Designing a nanobody against ribosomal protein bS6

The target was small ribosomal subunit protein bS6 from Candidatus Omnitrophota, or possibly one domain of it: MKKYEAMFIVRPDLKEEDKNAVLKGIKDQVVKHQGTVTQDQVWAERRKLAYDLFPIGGGTRYKEGLYYLVNFDVDPLVVNTLKSAYGLNENILRYIILKIDEKKAA

The starting binder was a nanobody, numbered here sequentially along its chain: QVQLQESGGGLVQPGGSLRLSCAASGFTLYDRFLRWYRQAPGEEREFVAFIFSPVDYTNYADSVKGRFTISRDNGKNTLYLQMNSLKPEDTAVYFCVAIDWDATASWGQGTQVTVSS

Structure prediction before any mutation:
Amino acid sequence: MKKYEAMFIVRPDLKEEDKNAVLKGIKDQVVKHQGTVTQDQVWAERRKLAYDLFPIGGGTRYKEGLYYLVNFDVDPLVVNTLKSAYGLNENILRYIILKIDEKKAA
Amino acid sequence: QVQLQESGGGLVQPGGSLRLSCAASGFTLYDRFLRWYRQAPGEEREFVAFIFSPVDYTNYADSVKGRFTISRDNGKNTLYLQMNSLKPEDTAVYFCVAIDWDATASWGQGTQVTVSS
């Protein structure tokens, strides 16, 4: 198990119920692959993007997005599987998964 | 070309302050994962501070929390590290890093900080 930090840009125009389902689905993917979600937080409900983003199926161009942070522990071997699942979700406009470096005491 | 240039390092007395700068060229810092790392002689590189520019999410190593502040100025395309209450154990080469959404990392050359007791 290694520690990861992931940031997601989610469609900002979802109804509350649909938004909650997307965020839950993000966490459920981690749990489905024997991982543990250690923290999650919505950092912005609607924040200006550096670039316009399109859903995987095309359609509406988004100039803003919902920023969602998730910290989790998972076997490194499943990270590509998570990326594949997230890349197919039309409600996730962008994502990145970064491994967290080990902390050192001074 | 994508480049990061650190500056602001130097020699300082314990308890003093320094402000490190990291100027970016060839790309914008706004949509990047920005970090400071440091490396003392004979030691492994150590995480210091992190900022995700669009939402100002920050995180700090325990050893610097409360003393160091990471920030950025998107208008100047520059990342900063304000270091206060410096200690001899803060002596290191400090590096800035910008990580793109595809996890590609760009590293600066480093700037030396020496805290002499």
């Amino acid at each position: 198990m290694k520690k990861y930090e992931a940031m997601f840009i989610v469609r900002p125009d979802l109804k509350e119920e649909d938004k909650n389902a997307v965020l839950k689905g993000i966490k459920d993917q981690v749990v489905k692959h024997q991982g543990t979600v250690t923290q999650d937080q919505v950092w912005a409900e609607r924040r200006k993007l550096a670039y316009d983003l399109f859903p995987i199926g095309g359609g509406t161009r988004y100039k803003e997005g919902l920023y969602y942070l998730v910290n989790f522990d998972v076997d490194p071997l499943v990270v590509n599987t998570l990326k594949s699942a997230y890349g197919l979700n039309e409600n996730i406009l962008r994502y990145i998964i970064l491994k967290i470096d080990e902390k050192k005491a001074a | 070309q994508v480049q990061l240039q650190e500056s602001g390092g130097g020699l300082v007395q314990p308890g003093g302050s320094l402000r490190l700068s990291c100027a970016a060229s060839g790309f914008t810092l706004y949509d990047r994962f920005l970090r400071w790392y440091r490396q003392a002689p004979g030691e492994e590189r150590e995480f210091v501070a992190f900022i995700f520019s669009p939402v100002d999410y920050t995180n700090y190593a325990d050893s610097v929390k409360g003393r160091f502040t990471i920030s950025r100025d998107n208008g100047k395309n520059t990342l900063y590290l304000q270091m206060n209450s410096l200690k001899p154990e803060d002596t290191a080469v400090y590096f800035c890093v910008a990580i793109d959404w595809d996890a590609t990392a760009s590293w600066g050359q480093g700037t030396q900080v020496t805290v002499s007791s």

The site was a face of the target's β-sheet, where nonpolar M7, I9, L69, I96 and L98 and aromatic W43 and Y67 lay beside charged E5 and R94. Loops carrying R47 to A50 and I100 to K103 flanked it. The binder met this surface with all three CDRs and some framework residues. Every structure and every shift in binding described here was computed, with nothing measured. Each step altered the best design so far, called the parent.

Step 1. With V to G at position 55, in CDR2, affinity was estimated to be lower than the parent's. The valine had rested against the target's W43 and Y67, and glycine has no side chain to cover those rings. The variant had no reliable modelled placement, so this explanation is an inference.

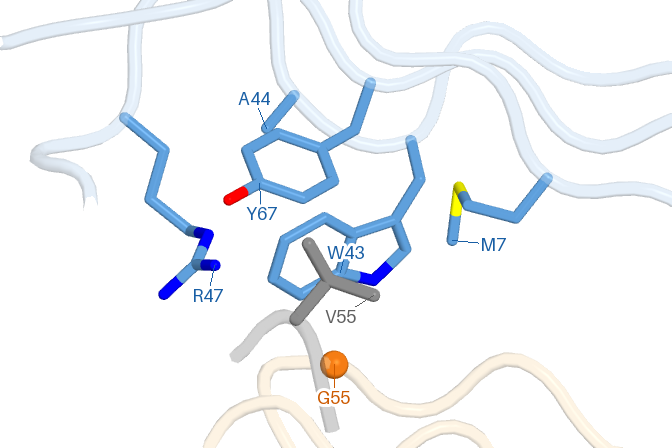
V to G at binder position 55 near target W43 and Y67, with the old side chain gray, the new residue orange and target residues blue. The close-ups each come from a single predicted structure, whose polar contacts are dashed; the text counts only contacts that most of the models share.

Step 2. F to P at position 52 in CDR2, with A to V at position 103 in CDR3, yielded a looser predicted binder. F52 had lain against the target's M7 and Y67, while A103 only grazed its I96 and L98. Proline removes the aromatic ring and constrains the backbone, but without a dependable structure neither change could be singled out.

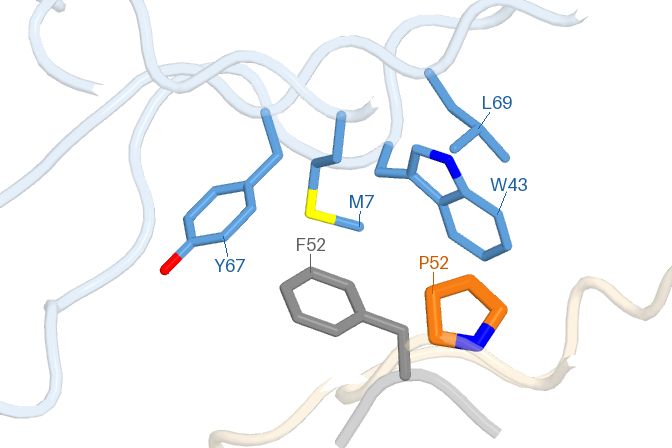
F to P at binder position 52, near target M7, W43, Y67 and L69.

Step 3. Swapped into the parent, F to R at position 33, in CDR1, impaired predicted binding. The phenylalanine had sat on the target's M7, I96 and L98. No convincing complex emerged for arginine, whose charge is probably costly to bury on such a greasy patch.

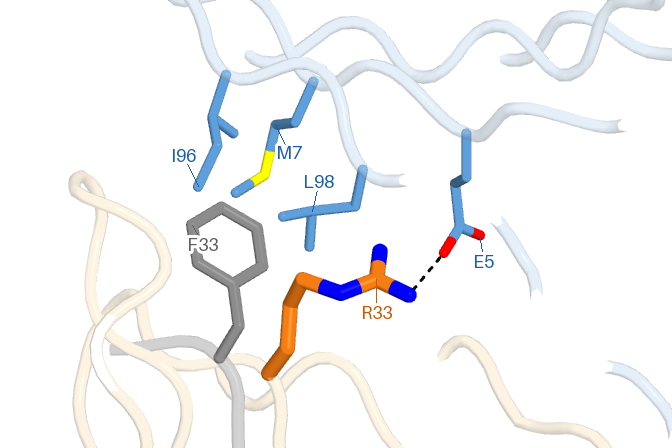
F to R at binder position 33, near target E5, M7, I96 and L98.

Step 4. Swapping in V to E at position 55 was expected to leave the binder weaker. Again its placement was uncertain. Glutamate and glycine both fared worse than valine, suggesting that the target's W43 and Y67 favored a nonpolar side chain against them.

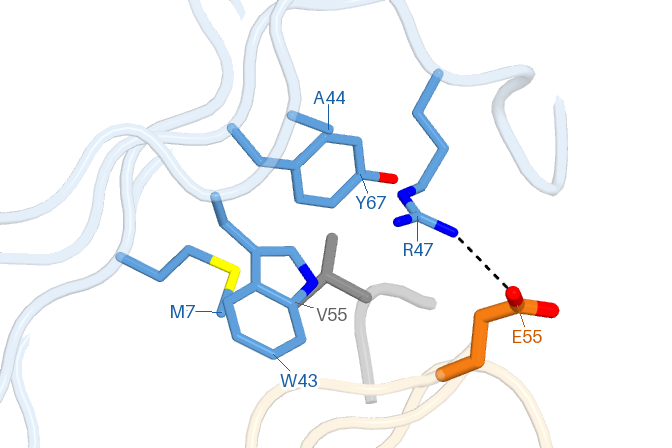
V to E at binder position 55, near target W43, R47 and Y67.

Step 5. With R to W at position 35, in CDR1, the binder was predicted to hold the target much as before. Arginine's salt bridge to the target's D101 gave way to tryptophan packing on L98, K103 and K104 and hydrogen bonding to the K103 backbone. The binder shifted, and its Y37 lost a hydrogen bond to target D101. Gains and losses apparently balanced, and the parent was retained.

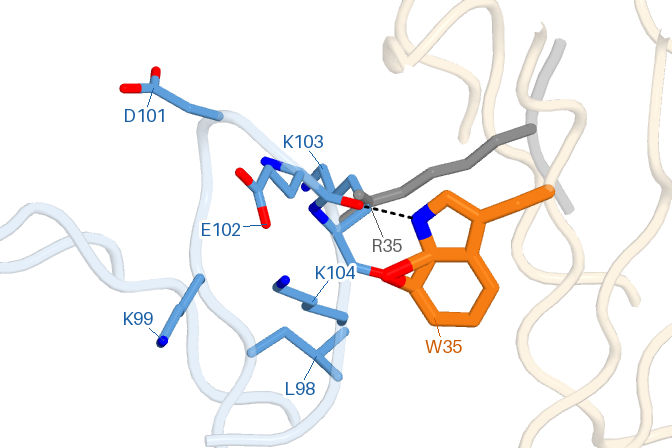
R to W at binder position 35, near target L98, D101, K103 and K104.

Step 6. For Y to Q at position 57 in CDR2, with A to Y at position 103, estimated affinity was close to the parent's. Glutamine stayed against the target's W43 and L69 but gave up tyrosine's hydrogen bond to E5. The binder's new Y103 packed on target I96 and L98 and hydrogen bonded to the I97 backbone. One change may have offset the other, and neither was kept.

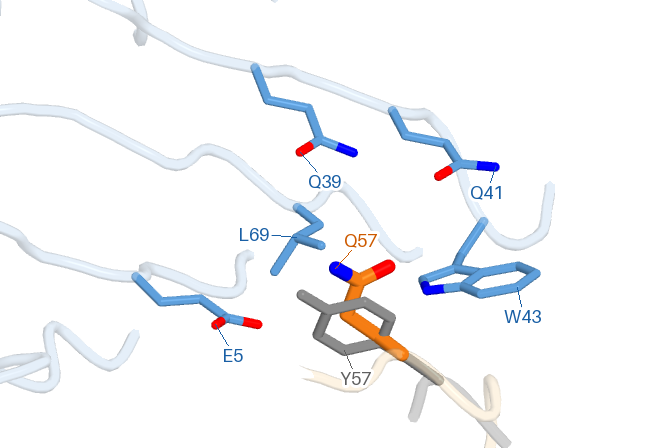
Y to Q at binder position 57, near target E5, W43 and L69.

Step 7. P to V at position 54 in CDR2, with D to N at position 100 in CDR3, yielded a tighter predicted binder. Valine preserved the backbone hydrogen bond to the target's R47 and added packing on Y67. Position 100 only brushed target I96, before and after. Elsewhere, the binder's E43 gained a salt bridge to target K103, while its Y30 lost a hydrogen bond to the target's K48 backbone. The credit could not be divided, and both changes entered the parent.

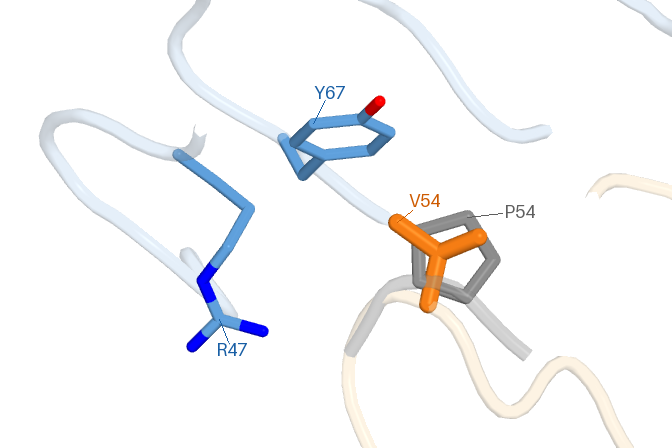
P to V at binder position 54, near target R47 and Y67.

Step 8. Swapped into this parent, F to T at position 50, in CDR2, greatly boosted predicted binding. Phenylalanine had merely leaned on the target's E5, whereas threonine also hydrogen bonded to it, and the binder's R35 gained a salt bridge to the same glutamate. A small hydroxyl side chain probably suited the carboxylate better and left room for the arginine. T50 was carried forward.

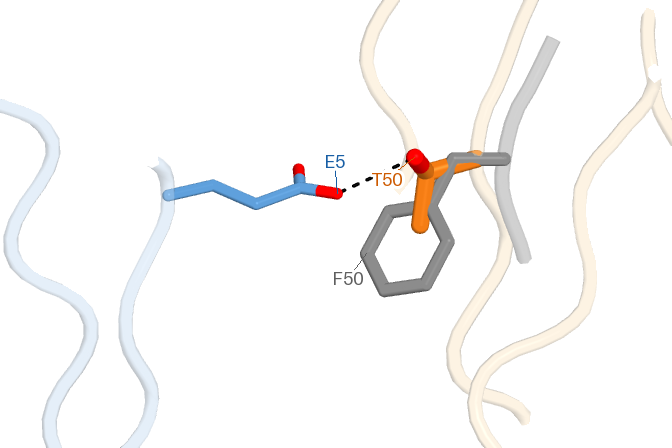
F to T at binder position 50, beside target E5.

Step 9. Swapping in Y to R at position 57 was expected to leave the binder much weaker. Arginine formed a salt bridge with the target's E5 and still touched W43 and L69, but lost tyrosine's contact with M7. The binder's R35 also lost its own bridge to E5 and its contacts with target L98 and K99. The two arginines may have competed for one carboxylate.

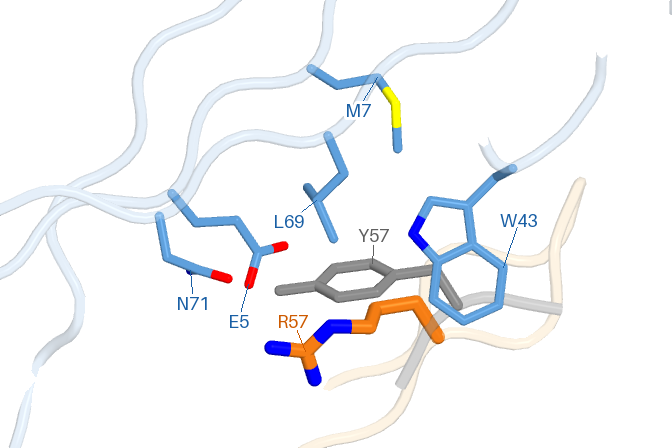
Y to R at binder position 57, near target E5, M7, W43 and L69.

Step 10. With D to Y at position 56 in CDR2 and W to L at position 101 in CDR3, the binder was predicted to bind far less avidly. Either residue at 56 scarcely reached the target's W43. The tryptophan, however, had spanned target M7, I9, R94, Y95 and I96, and leucine packed only on I9. That lost coverage was the likelier cause, though the pair could not establish it.

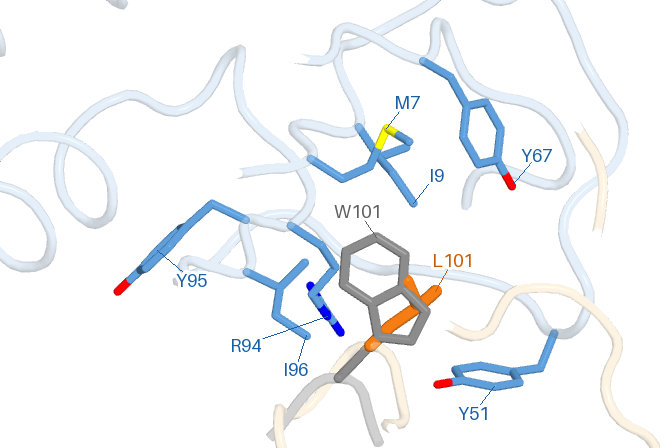
W to L at binder position 101, near target M7, I9, R94, Y95 and I96.

Step 11. For D to G at position 56, affinity was estimated to be about that of the parent. Aspartate and glycine each made only glancing contact with the target's W43, so this side chain seemed to contribute little. The parent kept D56.

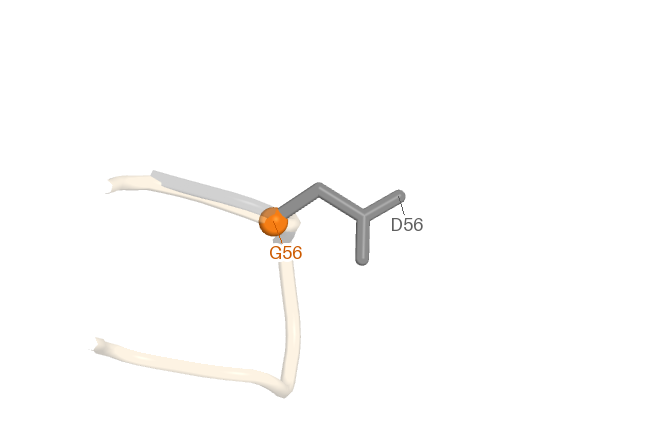
D to G at binder position 56, with no target residue close enough to be drawn.

Step 12. Y to F at position 57, with N to Y at position 59, both in CDR2, yielded a far looser predicted binder. Both original residues had hydrogen bonded to the target's E5, and neither replacement did. The binder settled differently, with F57 against target Q39 to Q41 and L69 to N71, and Y59 reaching target K3, I100 and E102. Losing the polar partners of E5 may have unseated it, but the two changes could not be separated.

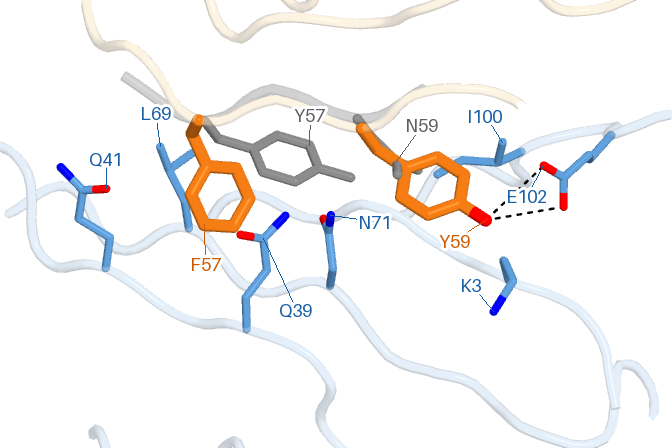
Y to F at binder position 57 and N to Y at 59, with the old binder laid onto the new pose, near target K3, Q39, L69 and E102.

Step 13. Swapped in together, F to R at position 33 and N to G at position 100 severely impaired predicted binding. No trustworthy arrangement was found. The binder's N100 had hardly met target I96, while its F33 had covered M7, I96 and L98. Step 3 made the arginine the main suspect, although glycine could also have loosened CDR3.

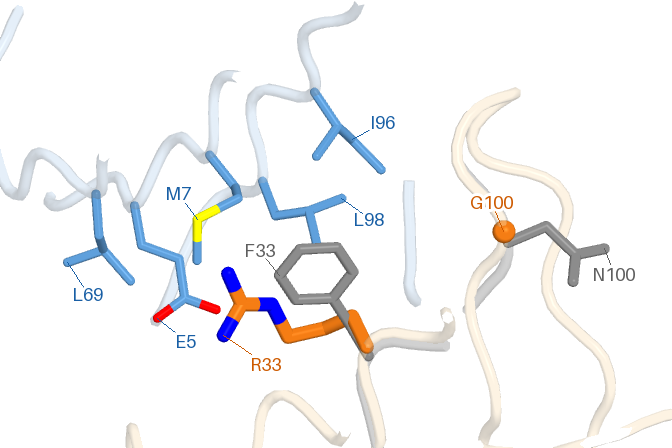
F to R at binder position 33 and N to G at 100, near target M7, I96 and L98.

Step 14. Swapping in W to Q at position 101 was expected to leave the binder far weaker. The variant could not be placed with confidence. A smaller, polar amide presumably could not replace the broad indole ring across the target's M7, I9 and R94 to I96.

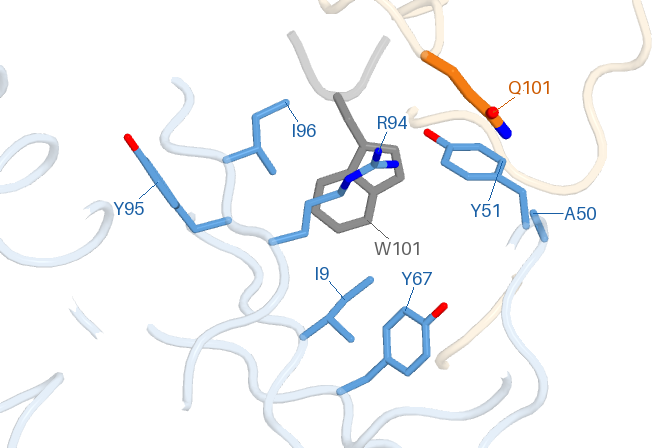
W to Q at binder position 101, with the variant laid onto the earlier design's pose, near target I9, R94, Y95 and I96.

Step 15. With V to A at position 54, the binder was predicted to bind more avidly. Alanine kept both the backbone hydrogen bond to the target's R47 and the packing on Y67. The binder's Y30 and D31 gained hydrogen bonds to the backbone of target K48 and A50, respectively, although its Y57 lost some packing. The smaller side chain perhaps let CDR1 settle against that loop. This variant became the parent.

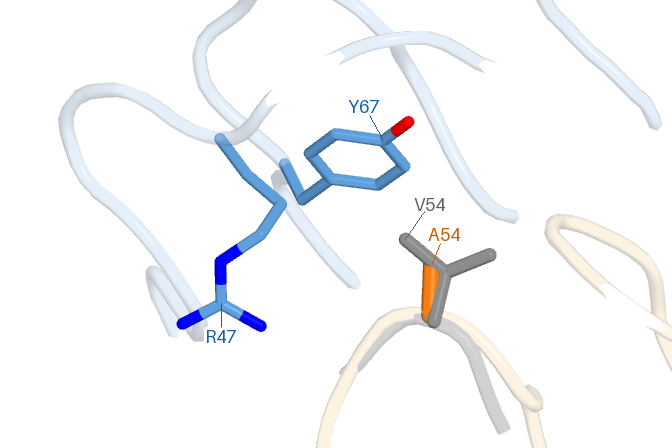
V to A at binder position 54, near target R47 and Y67.

Step 16. For Y to Q at position 57, now alone, affinity was estimated to be far below the parent's. Glutamine still touched the target's W43 and L69 but hydrogen bonded to W43 instead of E5, and the binder's D31 lost hydrogen bonds to target A50 and Y67. Tyrosine seemed to offer a useful pairing of ring and hydroxyl. The even result in step 6 may have reflected compensation by the binder's Y103, or the different parent.

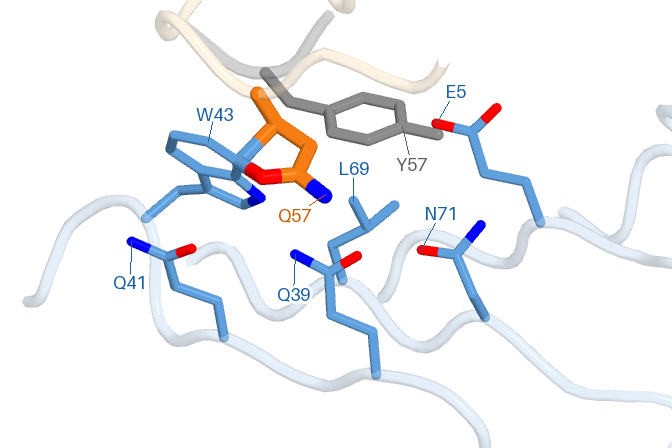
Y to Q at binder position 57, near target E5, W43, L69 and N71.

Step 17. W to L at position 101, applied alone, yielded a looser predicted binder. Leucine only skimmed the target's Y95 and I96, leaving most of tryptophan's footprint uncovered. Together with step 14, this suggested that the position needed breadth as well as nonpolar character.

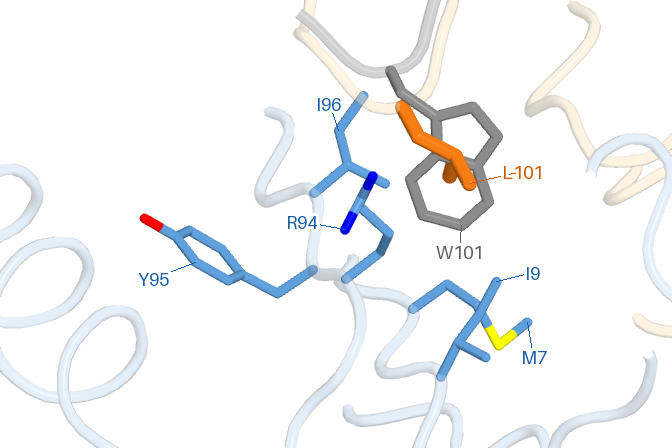
W to L at binder position 101, near target M7, I9, R94, Y95 and I96.

The best design came from step 15. It carried F to T at position 50, P to A at 54 and D to N at 100, had a confidently modelled interface, and was predicted to bind far better than the starting nanobody.

Its sequence was: QVQLQESGGGLVQPGGSLRLSCAASGFTLYDRFLRWYRQAPGEEREFVATIFSAVDYTNYADSVKGRFTISRDNGKNTLYLQMNSLKPEDTAVYFCVAINWDATASWGQGTQVTVSS

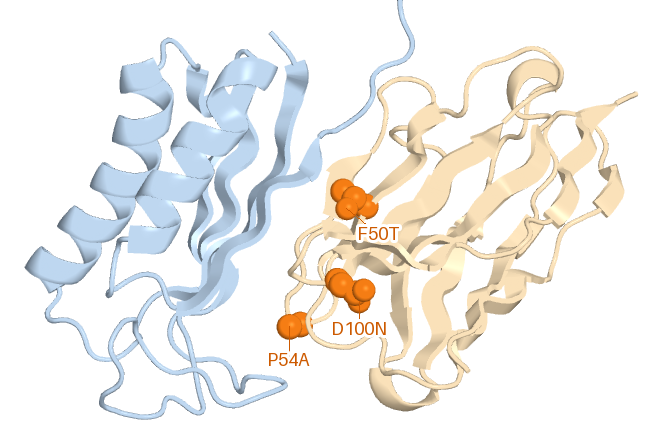
The final complex, with the target pale blue, the binder pale orange and the side chains that differ from the start as orange spheres.

The predictions favored broad aromatic cover for the target's nonpolar sheet: binder W101 over M7, I9 and I96, binder F33 over M7, I96 and L98, and, less certainly, binder F52 over M7 and Y67. They favored nonpolar valine at 55 against the target's W43 and Y67, and a small residue at 54 beside its R47 loop. The target's E5 was best served by polar partners, namely the binder's T50, R35 and Y57, whose ring also covered target W43 and L69. Binder position 56 tolerated losing its side chain. The changes to avoid, on these predictions, were charge at 33 or 55, glycine at 55, a smaller side chain at 101, a bulky ring at 50, and arginine or an uncompensated glutamine at 57.